The binding site on the VapC9 PIN-like domain-containing protein from a Thermoprotei archaeon poses a problem of mixed chemistry. Greasy and aromatic side chains lie among acids and bases, so a binder has to cover nonpolar surface while accommodating the charges beside it.

Target sequence: MLICIYSLMDKKIILIDLSFLITAITNKIDINYWLRREYGKNYELVILRDSIEELENISKKNKSKIRKVFKLIEKFIETHCRIENYNSKYEPVDMKIIEYAKKHRCIVATNDKYLARILVSEKIPVIFINIKKRKIEFAYSD

Starting minibinder, 64 residues: MSIEDMTKEELIAYLEKRREALEKELDELRKAAGGNIPLDDPAYMKAYRALKKVDKALFVAENQ

Folding the sequences together gives this model.
């Protein structure tokens, strides 16, 4: 019975922006290590389909070093993330991220400074990769 | 000097400077719109798409 009640409790939805994955993988920072320290097993990684389409367009440039980074990102998404098809009237991916995060009360993982400023102004929790400290940090938490 | 003649370090510095200017422009356009994101303003959307292109170019330049 307690296990069933635990499984019904809200998981933290962590909505991942592409910039967060790129920063973590190119700097070899273990996302799940830091998230487990903060949330235990009580989190789910979500990425929008539109963010994945952005990644695919960049990978067509086909420099072998860049292709290797993108294959690592794709493997991370396949292994650890739920892919969300989110219908929105907005075309820009950043607007879809803001709208989704408000609707689903997400934490947004991003290293995009402009997107982070908007999210903080909207009282949406934000985490980012601190490259110098080699860890995940909050830009804003409730 | 054209972009194709820049060193990796010169290109990154150029793109970071341009990124900063675009972020400032976008912040000013949001401020003028009362803190809302003015998606119907062509000047805003032009600067926003330019920022996303700069972000992609920075990623490519840093990983060559």
């Amino acid at each position: 019975m307690l296990i069933c009640i635990y499984s019904l409790m809200d998981k933290k939805i962590i909505l991942i922006d592409l910039s967060f994955l790129i920063t973590a993988i190119t700097n070899k920072i273990d996302i799940n290590y830091w998230l487990r320290r903060e949330y235990g097993k009580n989190y789910e990684l979500v990425i929008l389909r539109d963010s994945i389409e952005e990644l695919e367009n960049i990978s067509k440039k086909n420099k072998s070093k860049i292709r290797k980074v993108f294959k690592l990102i794709e493997k991370f998404i396949e292994t650890h993330c739920r892919i969300e098809n989110y219908n929105s009237k907005y075309e820009p991916v950043d607007m879809k991220i803001i709208e989704y995060a408000k609707k689903h009360r997400c934490i947004v993982a991003t290293n995009d400074k402009y997107l982070a400023r908007i999210l903080v102004s909207e009282k949406i929790p934000v985490i980012f990769i601190n490259i110098k400290k080699r860890k995940i940090e909050f830009a804003y938490s409730d | 000097m054209s972009i194709e003649d820049m060193t990796k370090e010169e290109l990154i510095a150029y793109l970071e400077k341009r990124r900063e200017a675009l972020e400032k422009e976008l912040d000013e356009l949001r401020k003028a719109a009362g803190g809302n994101i003015p998606l119907d303003d062509p000047a805003y959307m032009k600067a926003y798409r330019a920022l996303k292109k700069v972000d992609k170019a920075l990623f490519v330049a840093e990983n060559q």

The binder began with two helices and a connecting loop against the target. Its Leu26, Tyr44 and Leu51 gathered around target Tyr114, its Tyr48 and Lys52 met target Asp94, and its Phe59 lay in an isoleucine-rich patch. Each design below was made from the best so far, called the reference, and compared with it. All structures and outcomes came from computational prediction, and none was measured in the lab.

## Design 1: R30W+L39V

R30W+L39V ranked lower than the starting design. Binder position 30 traded target Ile118 for Arg117, while the shorter Val39 in the loop left target Tyr90 and settled against Met95, Ile98, Ile118 and Glu122. The whole binder shifted, and its Tyr44 now hydrogen-bonded to the backbone of target Tyr114. Either mutation could have caused the move.

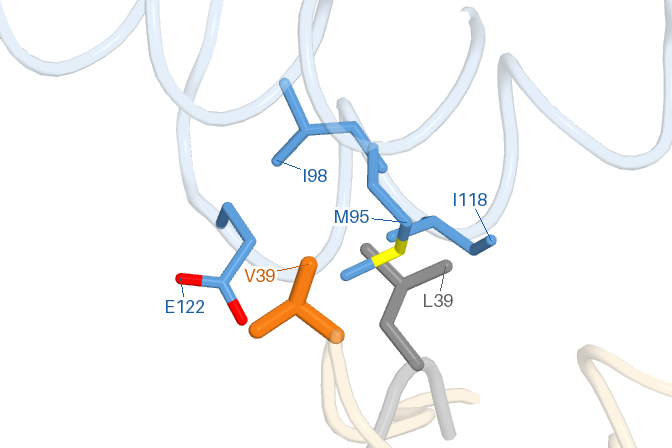
L39V near target Met95, Ile98, Ile118 and Glu122, with the old binder laid onto the new pose (old side chain gray, new orange, target blue). Dashes in these pictures mark polar contacts in a single prediction; the description keeps to bonds found in a majority of the models.

## Design 2: L26W+Y48R

L26W+Y48R was predicted to bind far worse, and the binder could not be placed reliably. Its Leu26 had rested on target Tyr114, and its Tyr48 had covered target Pro92 and hydrogen-bonded to Asp94. Arginine can pair with an aspartate, but it may have been a poor substitute for the ring, or tryptophan may have been too bulky.

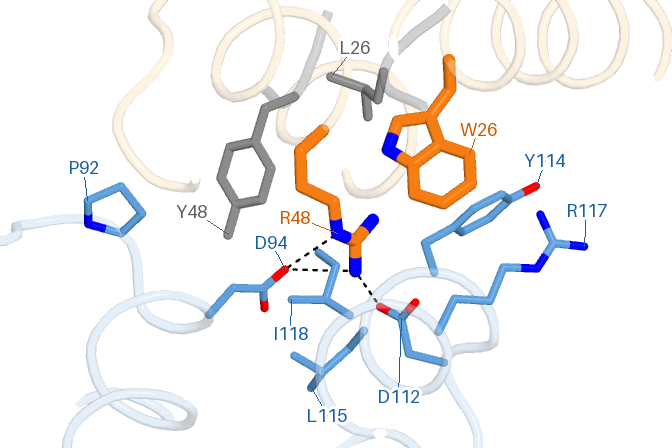
Y48R and L26W with target residues including Pro92, Asp94 and Tyr114.

## Design 3: L26I

On its own, L26I was predicted to be harmful and left the binding position uncertain. Isoleucine is as greasy as leucine but branches closer to the backbone, which suggests that shape mattered where the first helix met target Tyr114.

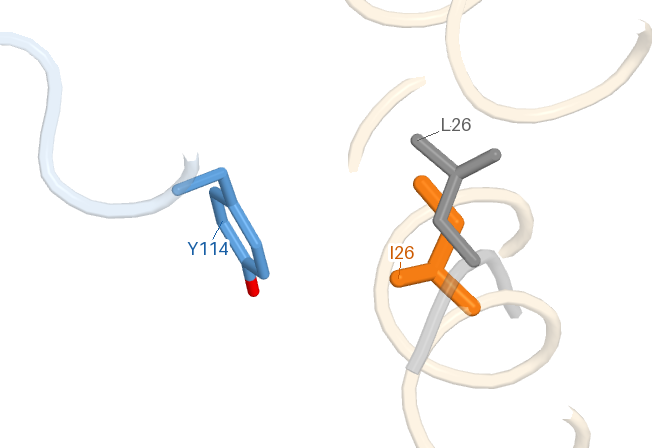
L26I beside target Tyr114.

## Design 4: R19K+R49G

R19K+R49G was expected to give a weaker binder, and no dependable placement emerged. Binder Arg19 had lacked a steady partner, whereas Arg49 had formed a salt bridge with target Glu91. Glycine gives up that charge and can loosen a helix, making it the likelier, though unproven, cause.

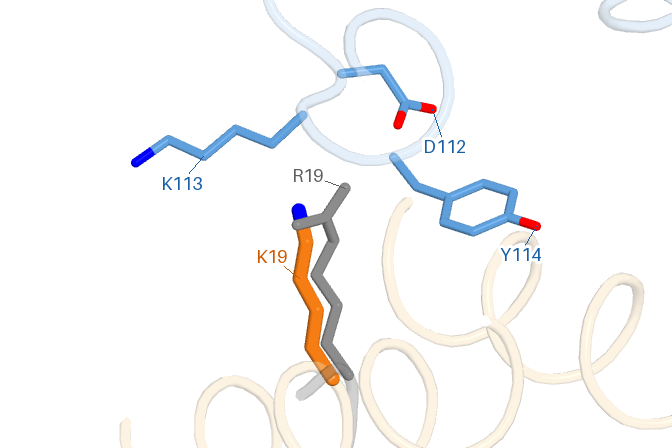
R19K near target Asp112, Lys113 and Tyr114.

## Design 5: L39P+Q64L

With L39P+Q64L, the design ranked lower. Proline in the binder's loop kept contact with target Tyr90 but lost Met95, and the terminal Leu64 only grazed target Lys65 and Ile66. A new contact between binder Met45 and target Pro92 apparently did not compensate.

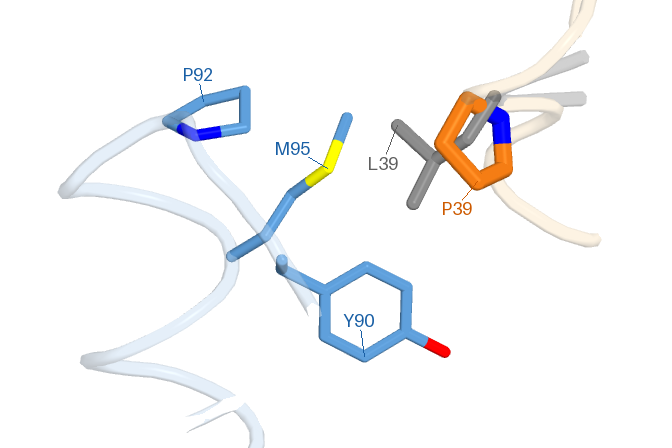
L39P with target Tyr90, Pro92 and Met95.

## Design 6: I37V

I37V was predicted to be harmless but no improvement, so it was not kept. One carbon smaller, this loop residue still lay against target Met95 but no longer against Ile118, a contact that seemed dispensable in this setting.

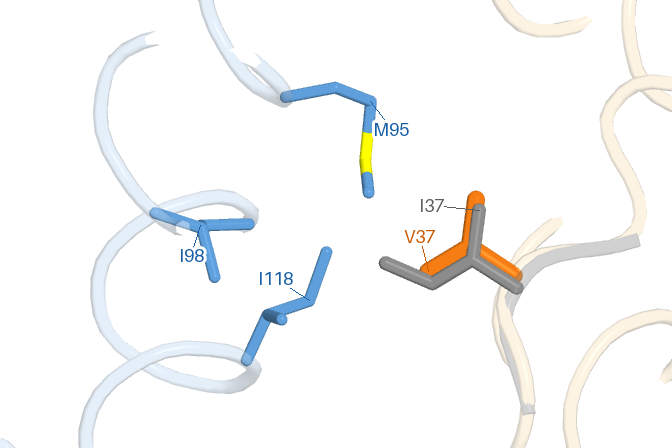
I37V with target Met95, Ile98 and Ile118.

## Design 7: E23M

E23M was predicted to bind better and became the reference. The glutamate on the first helix had only brushed target Lys113, Tyr114 and Arg117. Methionine nestled against Lys113 and Tyr114, probably because its flexible, nonpolar chain suited the lysine's hydrocarbon stem and the aromatic ring. Binder Arg30 also gained a hydrogen bond to target Ser121.

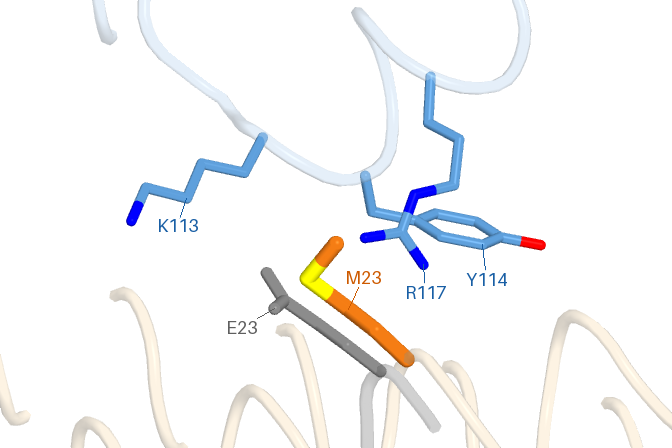
E23M beside target Lys113, Tyr114 and Arg117.

## Design 8: Y44K+Y48F

Y44K+Y48F ranked far lower than the new reference, with no trustworthy model of the complex. Both mutations removed hydroxyls from the second helix, where the tyrosines had hydrogen-bonded to target Tyr114 and Asp94, respectively. Their separate costs could not be told apart.

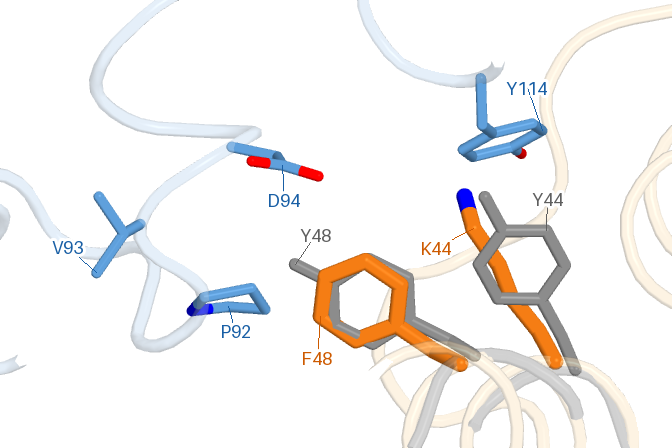
Y48F and Y44K laid onto the earlier design's pose, with target Pro92, Val93, Asp94 and Tyr114.

## Design 9: L26E+Y44F

A much weaker binder was expected from L26E+Y44F, and its placement was unresolved. Glutamate put a charge where binder Leu26 had covered target Tyr114, while phenylalanine kept the ring of binder Tyr44 without its hydrogen-bonding group. Either could have spoiled the fit.

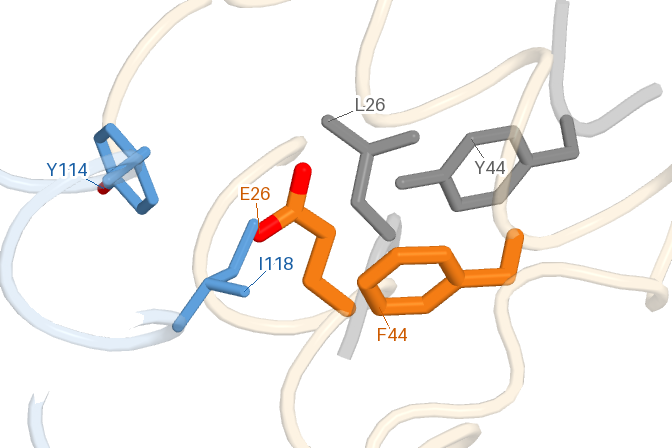
L26E and Y44F with target Tyr114 and Ile118.

## Design 10: Y44R

Y44R alone was predicted to be very harmful, again leaving no reliable arrangement. Arginine can donate hydrogen bonds, but its long, charged chain apparently could not replace a rigid ring presenting a hydroxyl to target Tyr114.

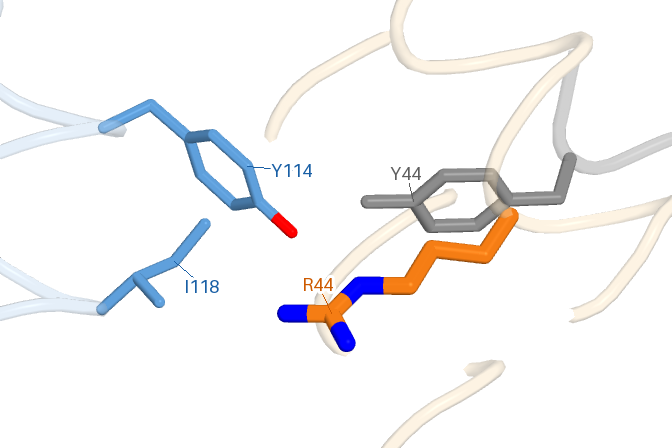
Y44R near target Tyr114 and Ile118.

## Design 11: R19L+N63L

R19L+N63L ranked about level with the reference and was not carried forward. Binder Leu19 removed a positive charge near target Lys113, and Leu63, at the end of the second helix, leaned on target Thr26 and Ile66. However, binder Phe59 lost its own contact with Ile66, so gains and losses may have cancelled.

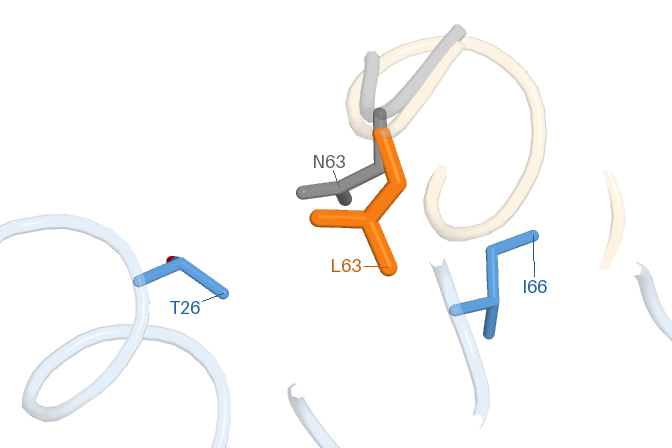
N63L with target Thr26 and Ile66.

## Design 12: R19K+L51D

R19K+L51D was predicted to bind much worse. Binder Lys19 made only glancing contacts. At position 51, a leucine against target Tyr114 became an acid close to target Asp112, and binder Tyr48 lost its hydrogen bond to target Asp94. Exchanging nonpolar contact for charge repulsion is the most plausible explanation.

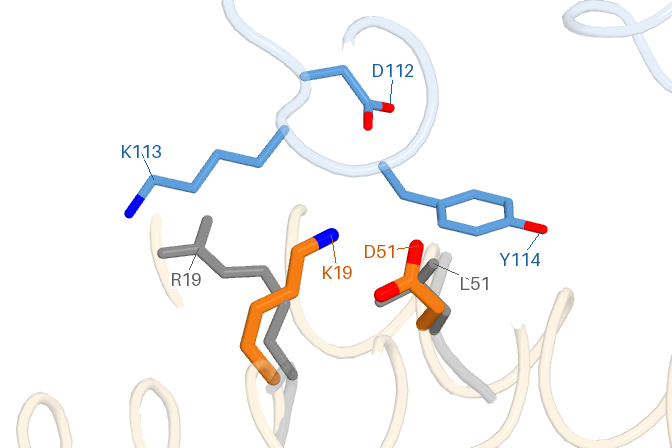
R19K and L51D near target Asp112, Lys113 and Tyr114.

## Design 13: K53E+N63A

K53E+N63A ranked higher, and both mutations joined E23M in the reference. Binder position 53 had no consistent target contact before or after, and Ala63, like the asparagine, only skimmed the surface. Nearby, binder Val60 gained target Asn62 and Lys65, while binder Phe59 exchanged target Phe70 for Val69. A small, helix-favoring alanine may have let this end settle, though neither mutation was tested alone.

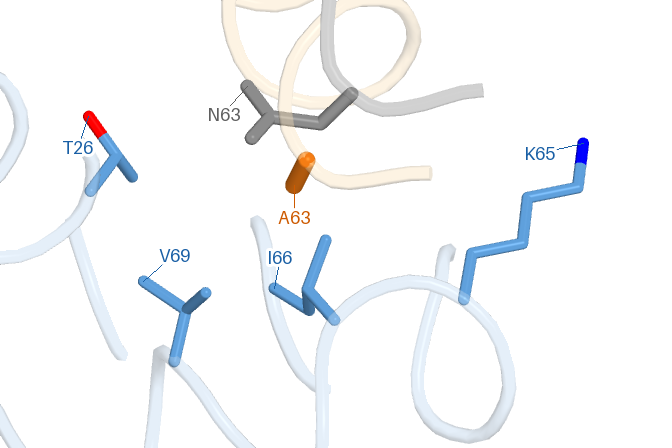
N63A with target Thr26, Lys65, Ile66 and Val69.

## Design 14: M23V+M45L

The pair M23V+M45L was expected to weaken binding. Binder Val23 still reached target Tyr114 but not Lys113, consistent with methionine's length being useful. Position 45 stayed marginal beside target Pro92, while binder Tyr48 moved from that proline to target Met95 and Tyr114, so the cost may have been shared.

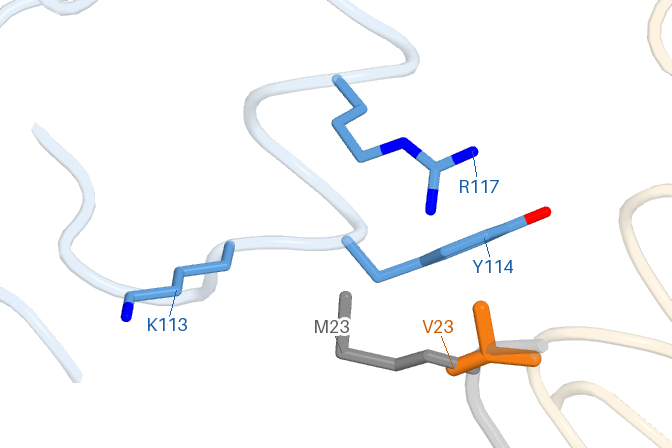
M23V beside target Lys113, Tyr114 and Arg117.

## Design 15: K52R+V60H

K52R+V60H ranked far lower and yielded no convincing complex. Binder Lys52 had bridged target Asp94 and Asp112, and binder Val60 had fitted against target Asn62 and Lys65. Arginine preserves the charge but has a broader tip, and histidine is larger and more polar than valine, so either may have fitted badly.

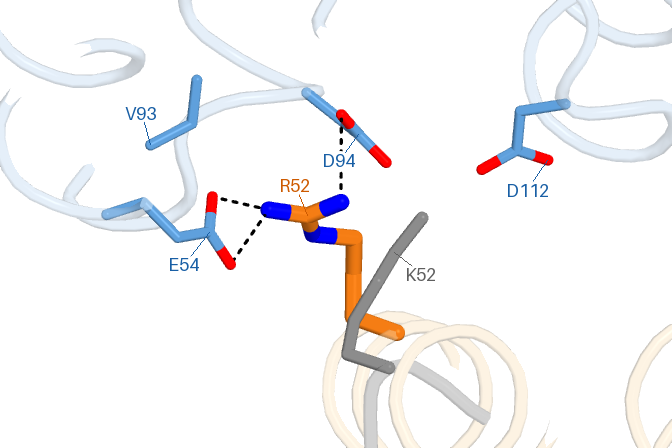
K52R with target Glu54, Val93, Asp94 and Asp112.

## Design 16: Y44L+R49H

Much worse binding was predicted for Y44L+R49H. Binder Leu44 could not hydrogen-bond to target Tyr114 and scarcely reached it, while His49 lost an already faint contact with target Glu91. The binder's loop suffered too, as Ile37 left target Met95 and Leu39 left target Tyr90. The tyrosine may have helped position that loop.

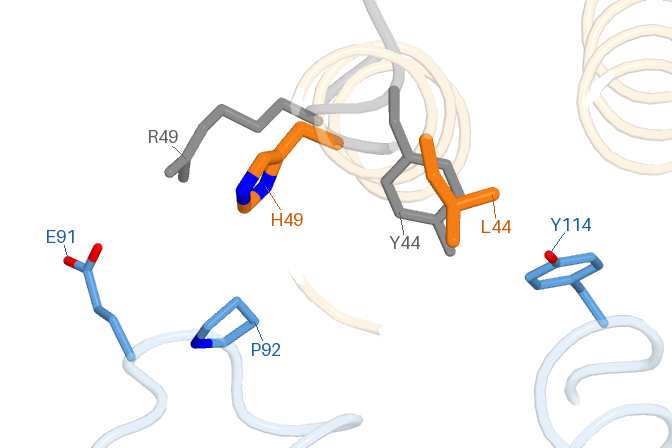
Y44L and R49H with target Glu91, Pro92 and Tyr114.

## Design 17: D55N+K56T

D55N+K56T was predicted to be helpful and was adopted into the reference. Asp55, on the binder's second helix, had sat close to the like-charged target Asp112. Neutral asparagine touched it only lightly, probably easing the repulsion, and binder Thr56 preserved the lysine's contact with target Ile58. The gain could be assigned only to the pair.

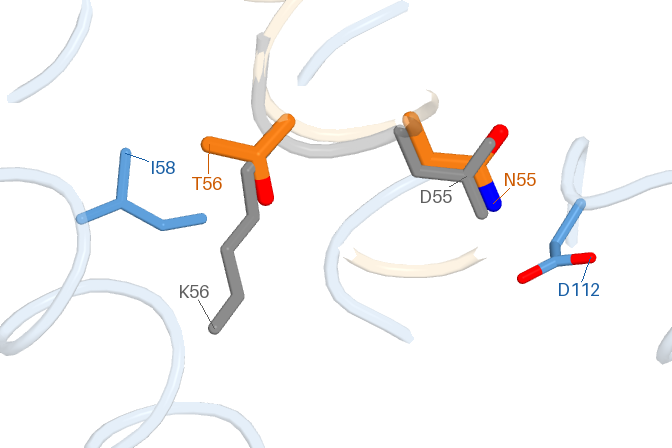
K56T and D55N with target Ile58 and Asp112.

## Design 18: I37V+M45L

I37V+M45L was expected to be a far weaker binder. Yet its Val37 still met target Met95 and Ile118, and its Leu45 remained at the fringe of target Pro92. Binder Gln64 lost target Lys65, while binder Arg30 and Tyr48 gained target Ser121 and Met95, respectively. These contacts do not explain so large a drop.

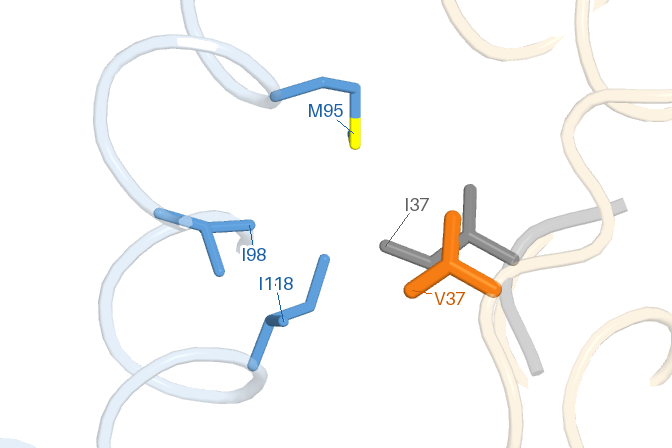
I37V beside target Met95, Ile98 and Ile118.

## What this target wants

The best overall was design 17, which carried E23M+K53E+D55N+K56T+N63A and ranked far higher than the start, with a confidently predicted interface.

Final sequence: MSIEDMTKEELIAYLEKRREALMKELDELRKAAGGNIPLDDPAYMKAYRALKEVNTALFVAEAQ

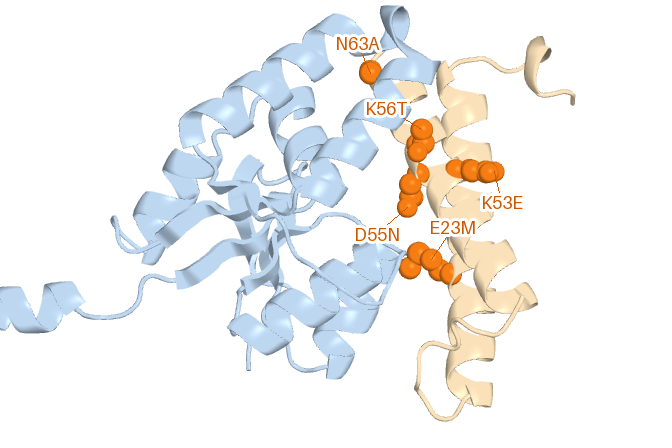
The final complex, with the target pale blue, the binder pale orange and side chains that differ from the start as orange spheres.

The predictions favor surrounding target Tyr114 with nonpolar binder side chains: a long one such as methionine at 23, and leucines at 26 and 51. They also favor a hydrogen-bonding tyrosine at 44, since every design that replaced it ranked far lower.

At target Asp94 and Asp112, the preferred binder combination is Tyr48, Lys52 and a neutral residue at 55, although that evidence came from paired mutations. The binder's loop residues Ile37 and Leu39 cover the surface around target Met95, and its Asp27 pairs with target Arg117. Binder Phe59, never mutated, occupies the isoleucine-rich patch, with compact Val60 and Ala63 nearby.

The predictions argue against charges at binder positions 26, 44 and 51, and against acids facing target Asp112. Even conservative swaps deserve caution, as isoleucine at 26 showed.